Target, a Rieske domain-containing protein from Cohnella: MSEQWNRHEVCAEGELLPGMRKVITIRKQEVVVLNVDGQLYAIQNRCPHMGVPLEYGAVCGTMVPSEPGSHVYGCHNMIIKCPLHGWEYSLESGQNIFALEKVKIRTYKVNVDDNTVYVLTPIR

Starting antibody Fv: VH: QVQLVQSGAEVKKPGSSVKVSCKASGGSFDDYVDSWVRQAPGQGLEWMGGIAHMYGEINYAQKFQGRVTITADESTSTAYMELSSLRSEDTAVYYCARSNNYDYDGGLDVWGKGTTVTVSS VL: QSVLTQPPSVSAAPGQKVTISCSGSSSNSKYDAESWYQQLPGTAPKLLIYDYTERLSGIPDRFSGSKSGTSATLGITGLQTGDEADYYCGTSDSVLGIFQVFGGGTKLTVL

Computed backbone of the complex, before any changes:
Amino acid sequence: MSEQWNRHEVCAEGELLPGMRKVITIRKQEVVVLNVDGQLYAIQNRCPHMGVPLEYGAVCGTMVPSEPGSHVYGCHNMIIKCPLHGWEYSLESGQNIFALEKVKIRTYKVNVDDNTVYVLTPIR
Amino acid sequence: QVQLVQSGAEVKKPGSSVKVSCKASGGSFDDYVDSWVRQAPGQGLEWMGGIAHMYGEINYAQKFQGRVTITADESTSTAYMELSSLRSEDTAVYYCARSNNYDYDGGLDVWGKGTTVTVSS
Amino acid sequence: QSVLTQPPSVSAAPGQKVTISCSGSSSNSKYDAESWYQQLPGTAPKLLIYDYTERLSGIPDRFSGSKSGTSATLGITGLQTGDEADYYCGTSDSVLGIFQVFGGGTKLTVL
Repeated sequence: MSEQWNRHEVCAEGELLPGMRKVITIRKQEVVVLNVDGQLYAIQNRCPHMGVPLEYGAVCGTMVPSEPGSHVYGCHNMIIKCPLHGWEYSLESGQNIFALEKVKIRTYKVNVDDNTVYVLTPIR
Repeated sequence: QVQLVQSGAEVKKPGSSVKVSCKASGGSFDDYVDSWVRQAPGQGLEWMGGIAHMYGEINYAQKFQGRVTITADESTSTAYMELSSLRSEDTAVYYCARSNNYDYDGGLDVWGKGTTVTVSS
Repeated sequence: QSVLTQPPSVSAAPGQKVTISCSGSSSNSKYDAESWYQQLPGTAPKLLIYDYTERLSGIPDRFSGSKSGTSATLGITGLQTGDEADYYCGTSDSVLGIFQVFGGGTKLTVL
């Protein structure tokens, strides 16, 4: 880990339970870390178009099995919606779900080491 | 690691245009903000404009507004800078330079070797 | 022209310490030099220092950055003849990092 990545401490693992979110600042960038059903994600907190905080965005899961005939291929099952305009981004890839253009949000690797949650950035 | 390979030297007449390419090797195009910086002979560094690839956001220095166009081709990992209405004072080395977009307050940590553009009548 | 002001030249003997200053405009205090670049003759600039004091990976610790108010300083200790170059301070004042400002440059001569 320390050989290739800078670690930025977020919190103790027990302080980020399913459904919780935590915002940290890395230099000039706010990063929101989310626990979605036990899976940790980290994304930029700033929505690209209007700059509103994504920490307030709804997480849309594929946890509604009542839609027969609807199939979601790949890793589309976890998305976050911008609270202002409802634009949807994959928590895993940062890809905008609807845009034909490749507008994305920055995603970050998350690591848990010794019960502490870290966001990782490349060493410069 | 990441390398920026620029197109070759060009000799241009006044009034024409030049388009310089900058091809990145390695890394995701979306990870970076690219800048174009020029340096006239014996002069300092002059920022011309930049692009944040993840968002498609472009900013130009006021001095070059209306003459410079920055574009990118994600499929080839290549950024372009086109400068139109060339004049002799546009003779310079043109650099592409790159910073990552993780924290946005870093310097330009990867530079191309430069493209010499000579504008002569 | 430049909102970041550097001395045009500095000189020192091998083994000595030299400092290069970079002053922001008094009329726009948000222009603090955040980075320092070295440009060896005939080469592209190379980033030395970012975020005011952080050395880029692989840069020797004899290069250091500091700031006081809107003024930044690059320090070079143990000066070597290979350090003879032009040095530029720089900053970005955009959240997206797509706006860059450079100082006018300082020529370092190693006597």

The site combines strand residues I26, Q29, T121 and P122 with loop residues R27, K28, R46, P48, K102 to Y108, I123 and R124, and is rich in positive charge. Numbering runs sequentially along each chain; binder residues are marked VH or VL, and unmarked residues are the target's. Every structure and reported effect comes from computational prediction, not measurement. Each round modifies the baseline, the best design so far.

Round 1 tests VH Y55S + VH D103W + VL G97L, and the predicted verdict is an improved binder. In CDR-H3, VH W103 gives up the aspartate's salt bridge with R27 and lies against P122, I123 and R124. VH S55 keeps P48 but loses Q44, while VL L97 makes no lasting contact. The broad indole surface may outweigh the lost charge pair, although its contribution is not isolated. All three replacements enter the baseline.

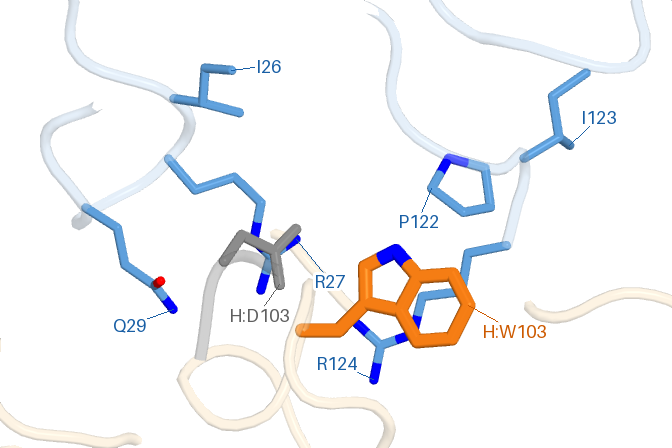
VH D103W near R27, P122, I123 and R124, with the old side chain gray, the new one orange and target residues blue. Here and below, any dashes link polar atoms that lie close in one sampled model; the text counts only contacts that most of the models share.

In round 2, once VH N101P + VH G107A is introduced, the modelled interaction strengthens. VH P101 still rests on R106, and CDR-H3 gains backbone hydrogen bonds to R27 and Q29, while VH W103 bonds to the P122 backbone. VH A107 loses the glycine's bond to R124. Both replacements restrict backbone motion and may settle the loop into a suitable shape. Both are carried forward.

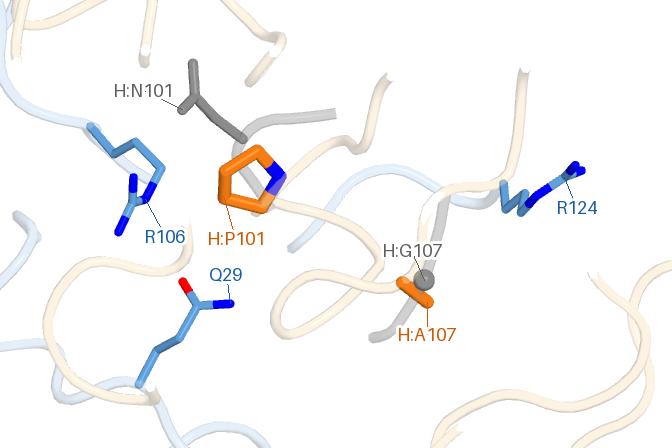
VH N101P + VH G107A with Q29, R106 and R124.

Round 3 tries VH S55Y + VH Y102S; predicted binding drops sharply. VH Y102 lies against R106, Y108 and P122 and hydrogen-bonds to the T107 backbone, whereas serine only grazes R106 and Y108, and the binder shifts. VH Y55 regains its bond to Q44, which apparently cannot offset the missing ring in CDR-H3. The baseline stands.

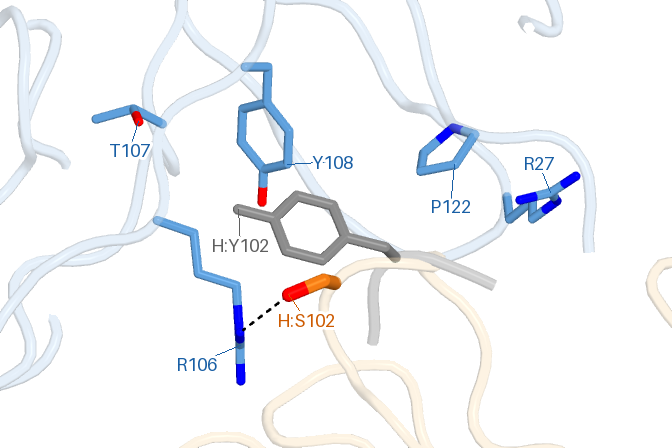
VH Y102S with R106, T107, Y108 and P122.

With VL L56G + VL T91N in round 4, the computed interaction is undermined. Glycine removes the CDR-L2 leucine's contact with R124, while VL residue 91 only brushes K28 in either form. CDR-H3 also rearranges its backbone bonds to R27 and Q29. Lost leucine packing is one possible cause, but the effects cannot be separated. Neither replacement is kept.

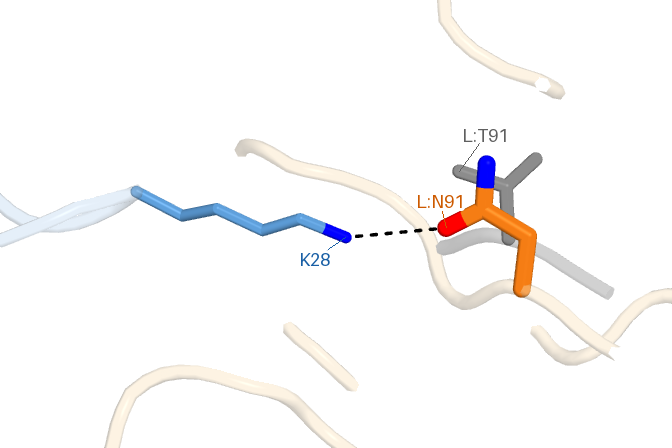
VL T91N beside K28.

In round 5, the predicted grip of VH P101S + VH Y102F + VL S94G is far looser than the baseline's. VH F102 preserves the ring contacts but has no hydroxyl to offer the T107 backbone. VH S101 bonds to R106 instead of R27 and Q29, and VL G94 leaves K28. The hydroxyl, loop stiffness and K28 contact could each matter, and the set is discarded.

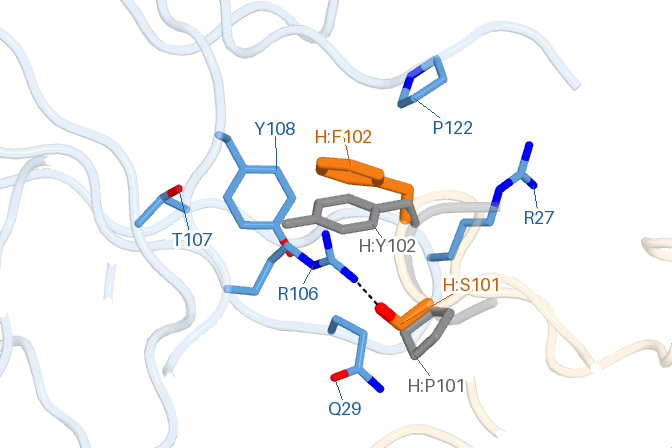
VH P101S + VH Y102F with R106, T107, Y108 and P122.

Round 6 tests VH D105N + VL L96I, and the predicted verdict is a severely impaired binder. In the baseline, VH D105 forms a salt bridge with R27 and hydrogen bonds with Q29 and the K28 backbone, while VL L96 touches R46. The variant cannot be placed reliably, so its contacts are unknown. Asparagine keeps the size but not the charge, which suggests an electrostatic cost. The baseline is retained.

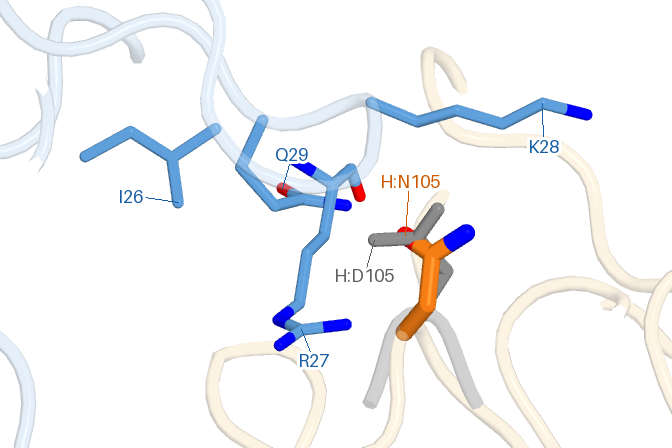
VH D105N with R27, K28 and Q29.

In round 7, once VH D105Y + VL L97Y is introduced, the modelled interaction weakens greatly. No dependable binding geometry emerges. Tyrosines replace both the acid paired with R27 and a CDR-L3 leucine that by now touches Q29, so lost charge and crowding are both plausible. Neither is adopted.

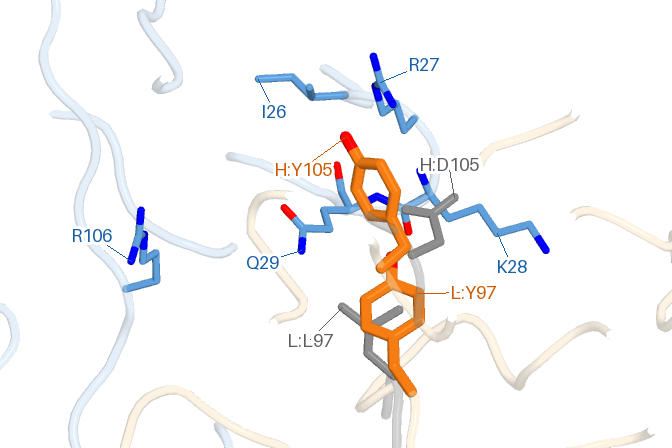
VH D105Y + VL L97Y with R27, K28, Q29 and R106.

Round 8 tries VH M54F; predicted binding falls steeply. In CDR-H2, VH M54 runs along K104, I105 and R106 and pairs its backbone with that of K104. The phenylalanine variant has no trustworthy placement. This lone replacement accounts for the loss, perhaps because a rigid ring cannot follow the surface as flexible methionine does. Methionine stays.

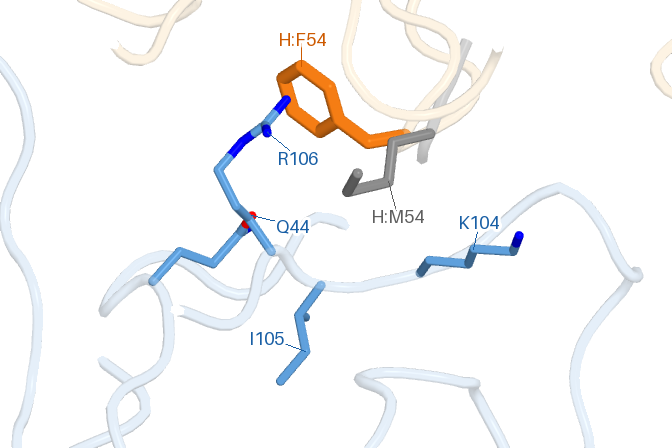
VH M54F with K104, I105 and R106.

With VH Y102R + VL S94A in round 9, the computed interaction is badly undermined, and the arrangement of the complex becomes uncertain. Arginine would put a positive charge where the tyrosine ring meets R106, a likely source of repulsion. Alanine also removes the hydroxyl from a residue touching K28. The baseline is unchanged.

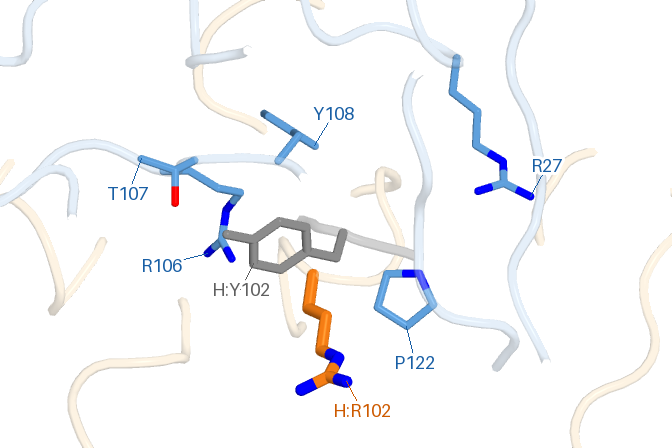
VH Y102R with R27, R106, Y108 and P122.

In round 10, the predicted grip of VH Y104G is tighter than before. The tyrosine's contacts with R124 and Q29 give way to a backbone-to-backbone hydrogen bond with K28. VH D105 gains a salt bridge with R124, and VH W103 takes over backbone bonding to R27 from VH P101 and VH Y102. Glycine probably lets the loop approach K28 while clearing room for the acid to reach R124. This variant becomes the baseline.

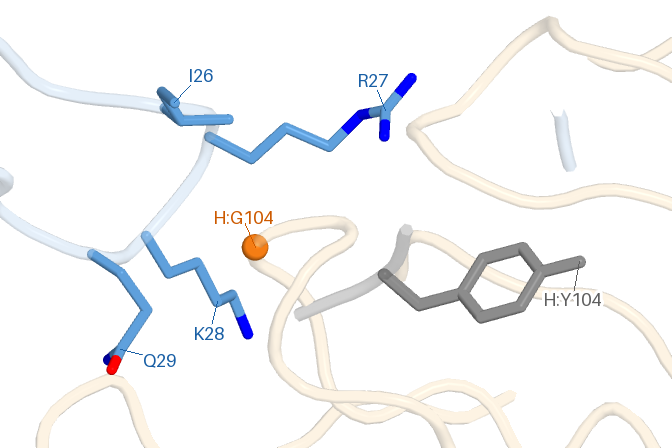
VH Y104G with R27, K28 and Q29, the old binder superimposed on the new pose.

Round 11 tests VH G104R + VH D109N + VL S92Q, and the predicted verdict is a much poorer binder. In the baseline, VH G104 and VL S92 bond to K28 through their backbones, and VH D109 pairs with R124. The variant's contacts cannot be assigned with confidence. Adding a cation and removing an acid plausibly both work against this basic surface. The set is rejected.

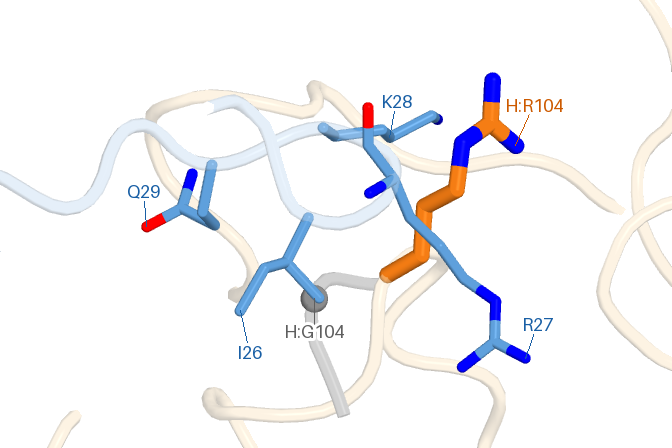
VH G104R with R27, K28 and Q29, the variant superimposed on the earlier design's pose.

In round 12, once VH D105G + VL D51V + VL S94T is introduced, the modelled interaction weakens drastically. The replacements remove the acids paired with R27, one of which also holds R124, and add a methyl group beside K28. No reliable complex results. Lost charge pairing is the likeliest explanation, though no single replacement can be blamed, and none is kept.

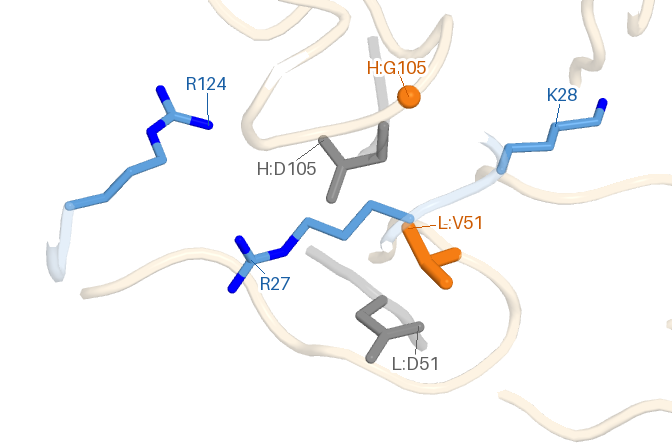
VH D105G + VL D51V with R27, K28 and R124.

Round 13 tries VH M54N + VH S55Y + VL D51S; predicted binding drops a long way. VH N54 hydrogen-bonds to the K104 backbone but loses methionine's packing along K104 to R106. VL S51 reduces a salt bridge with R27 to a hydrogen bond. VH Y55 again reaches Q44, while VH E57 loses its salt bridge with R46. The new polar contacts seem poor substitutes for those lost, and the baseline stands.

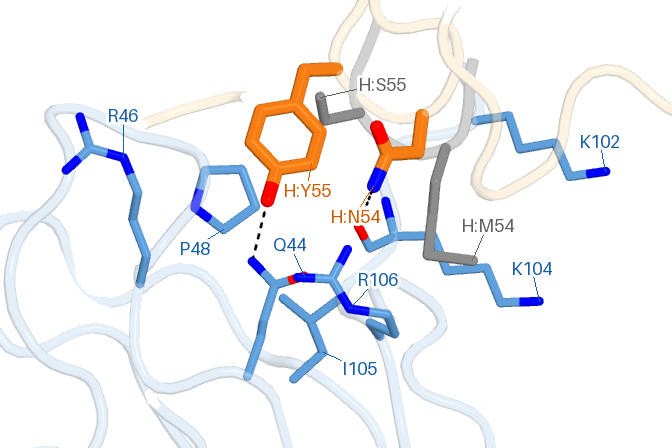
VH M54N + VH S55Y with Q44, P48, K104, I105 and R106.

Due to VL L97F in round 14, the computed interaction is undermined. Phenylalanine touches K28 and Q29 just as leucine does, but neighbouring VL S94 and VL V95 lose their backbone bonds to Q29, and VL Y50 leaves R27. The larger ring may nudge CDR-L3 out of position. Leucine is retained.

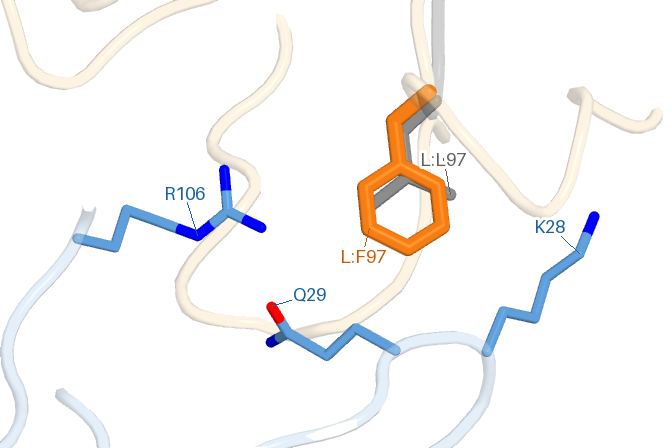
VL L97F with K28, Q29 and R106.

In round 15, the predicted grip of VH D30Y is about as tight as before. This CDR-H1 position skims K104 as aspartate and K102 as tyrosine, so it appears too peripheral for the exchange to matter. The replacement is not carried forward.

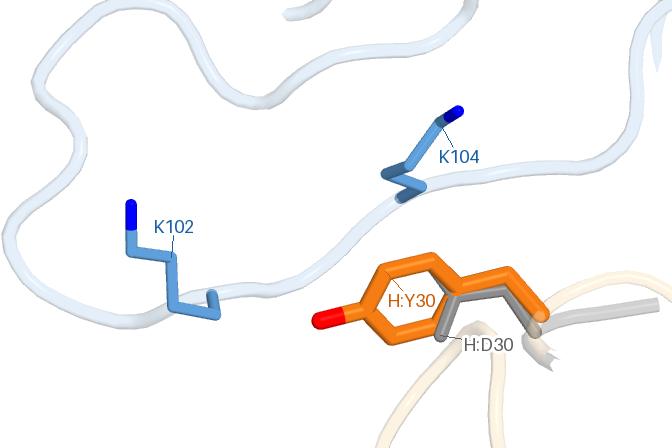
VH D30Y with K102 and K104.

The best design is that of round 10, carrying VH Y55S + VH N101P + VH D103W + VH Y104G + VH G107A + VL G97L. It is predicted to bind far better than the start, with a confidently modelled interface.

Final sequence: VH: QVQLVQSGAEVKKPGSSVKVSCKASGGSFDDYVDSWVRQAPGQGLEWMGGIAHMSGEINYAQKFQGRVTITADESTSTAYMELSSLRSEDTAVYYCARSNPYWGDGALDVWGKGTTVTVSS VL: QSVLTQPPSVSAAPGQKVTISCSGSSSNSKYDAESWYQQLPGTAPKLLIYDYTERLSGIPDRFSGSKSGTSATLGITGLQTGDEADYYCGTSDSVLLIFQVFGGGTKLTVL

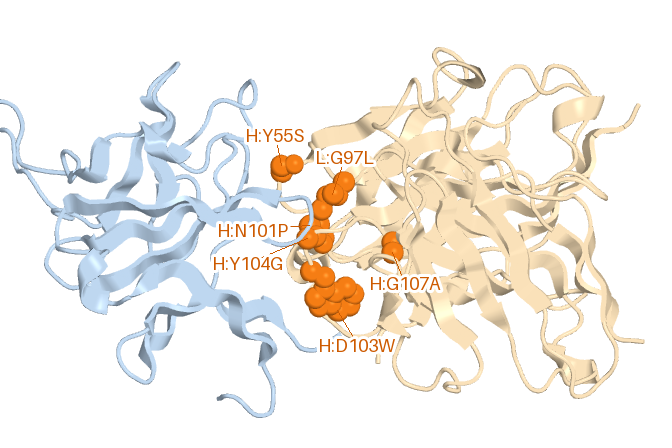
The whole final complex, with the target pale blue, the binder pale orange and side chains that differ from the start as orange spheres.

The predictions favor a binder that meets this target's basic residues with acids: VH D105 and VL D51 at R27, VH D105 and VH D109 at R124, VL E34 at K28, and VH E57 at R46. They also favor fitted packing, with flexible, nonpolar VH M54 along K104 to R106, a tyrosine at VH 102 against R106, Y108 and P122, and a tryptophan at VH 103 against P122 and R124. Glycine is preferred at VH 104, where the backbone meets K28, proline appears to suit VH 101, and leucine fits better than phenylalanine at VL 97. The evidence is most direct for VH 54, VH 104 and VL 97; the other preferences rest on combined replacements or modelled contacts alone. The predictions argue against neutralizing the acids around R27 and R124 in this design, adding arginine to CDR-H3, replacing VH Y102, or putting bulky rings at VH 54, VH 104 or VL 97.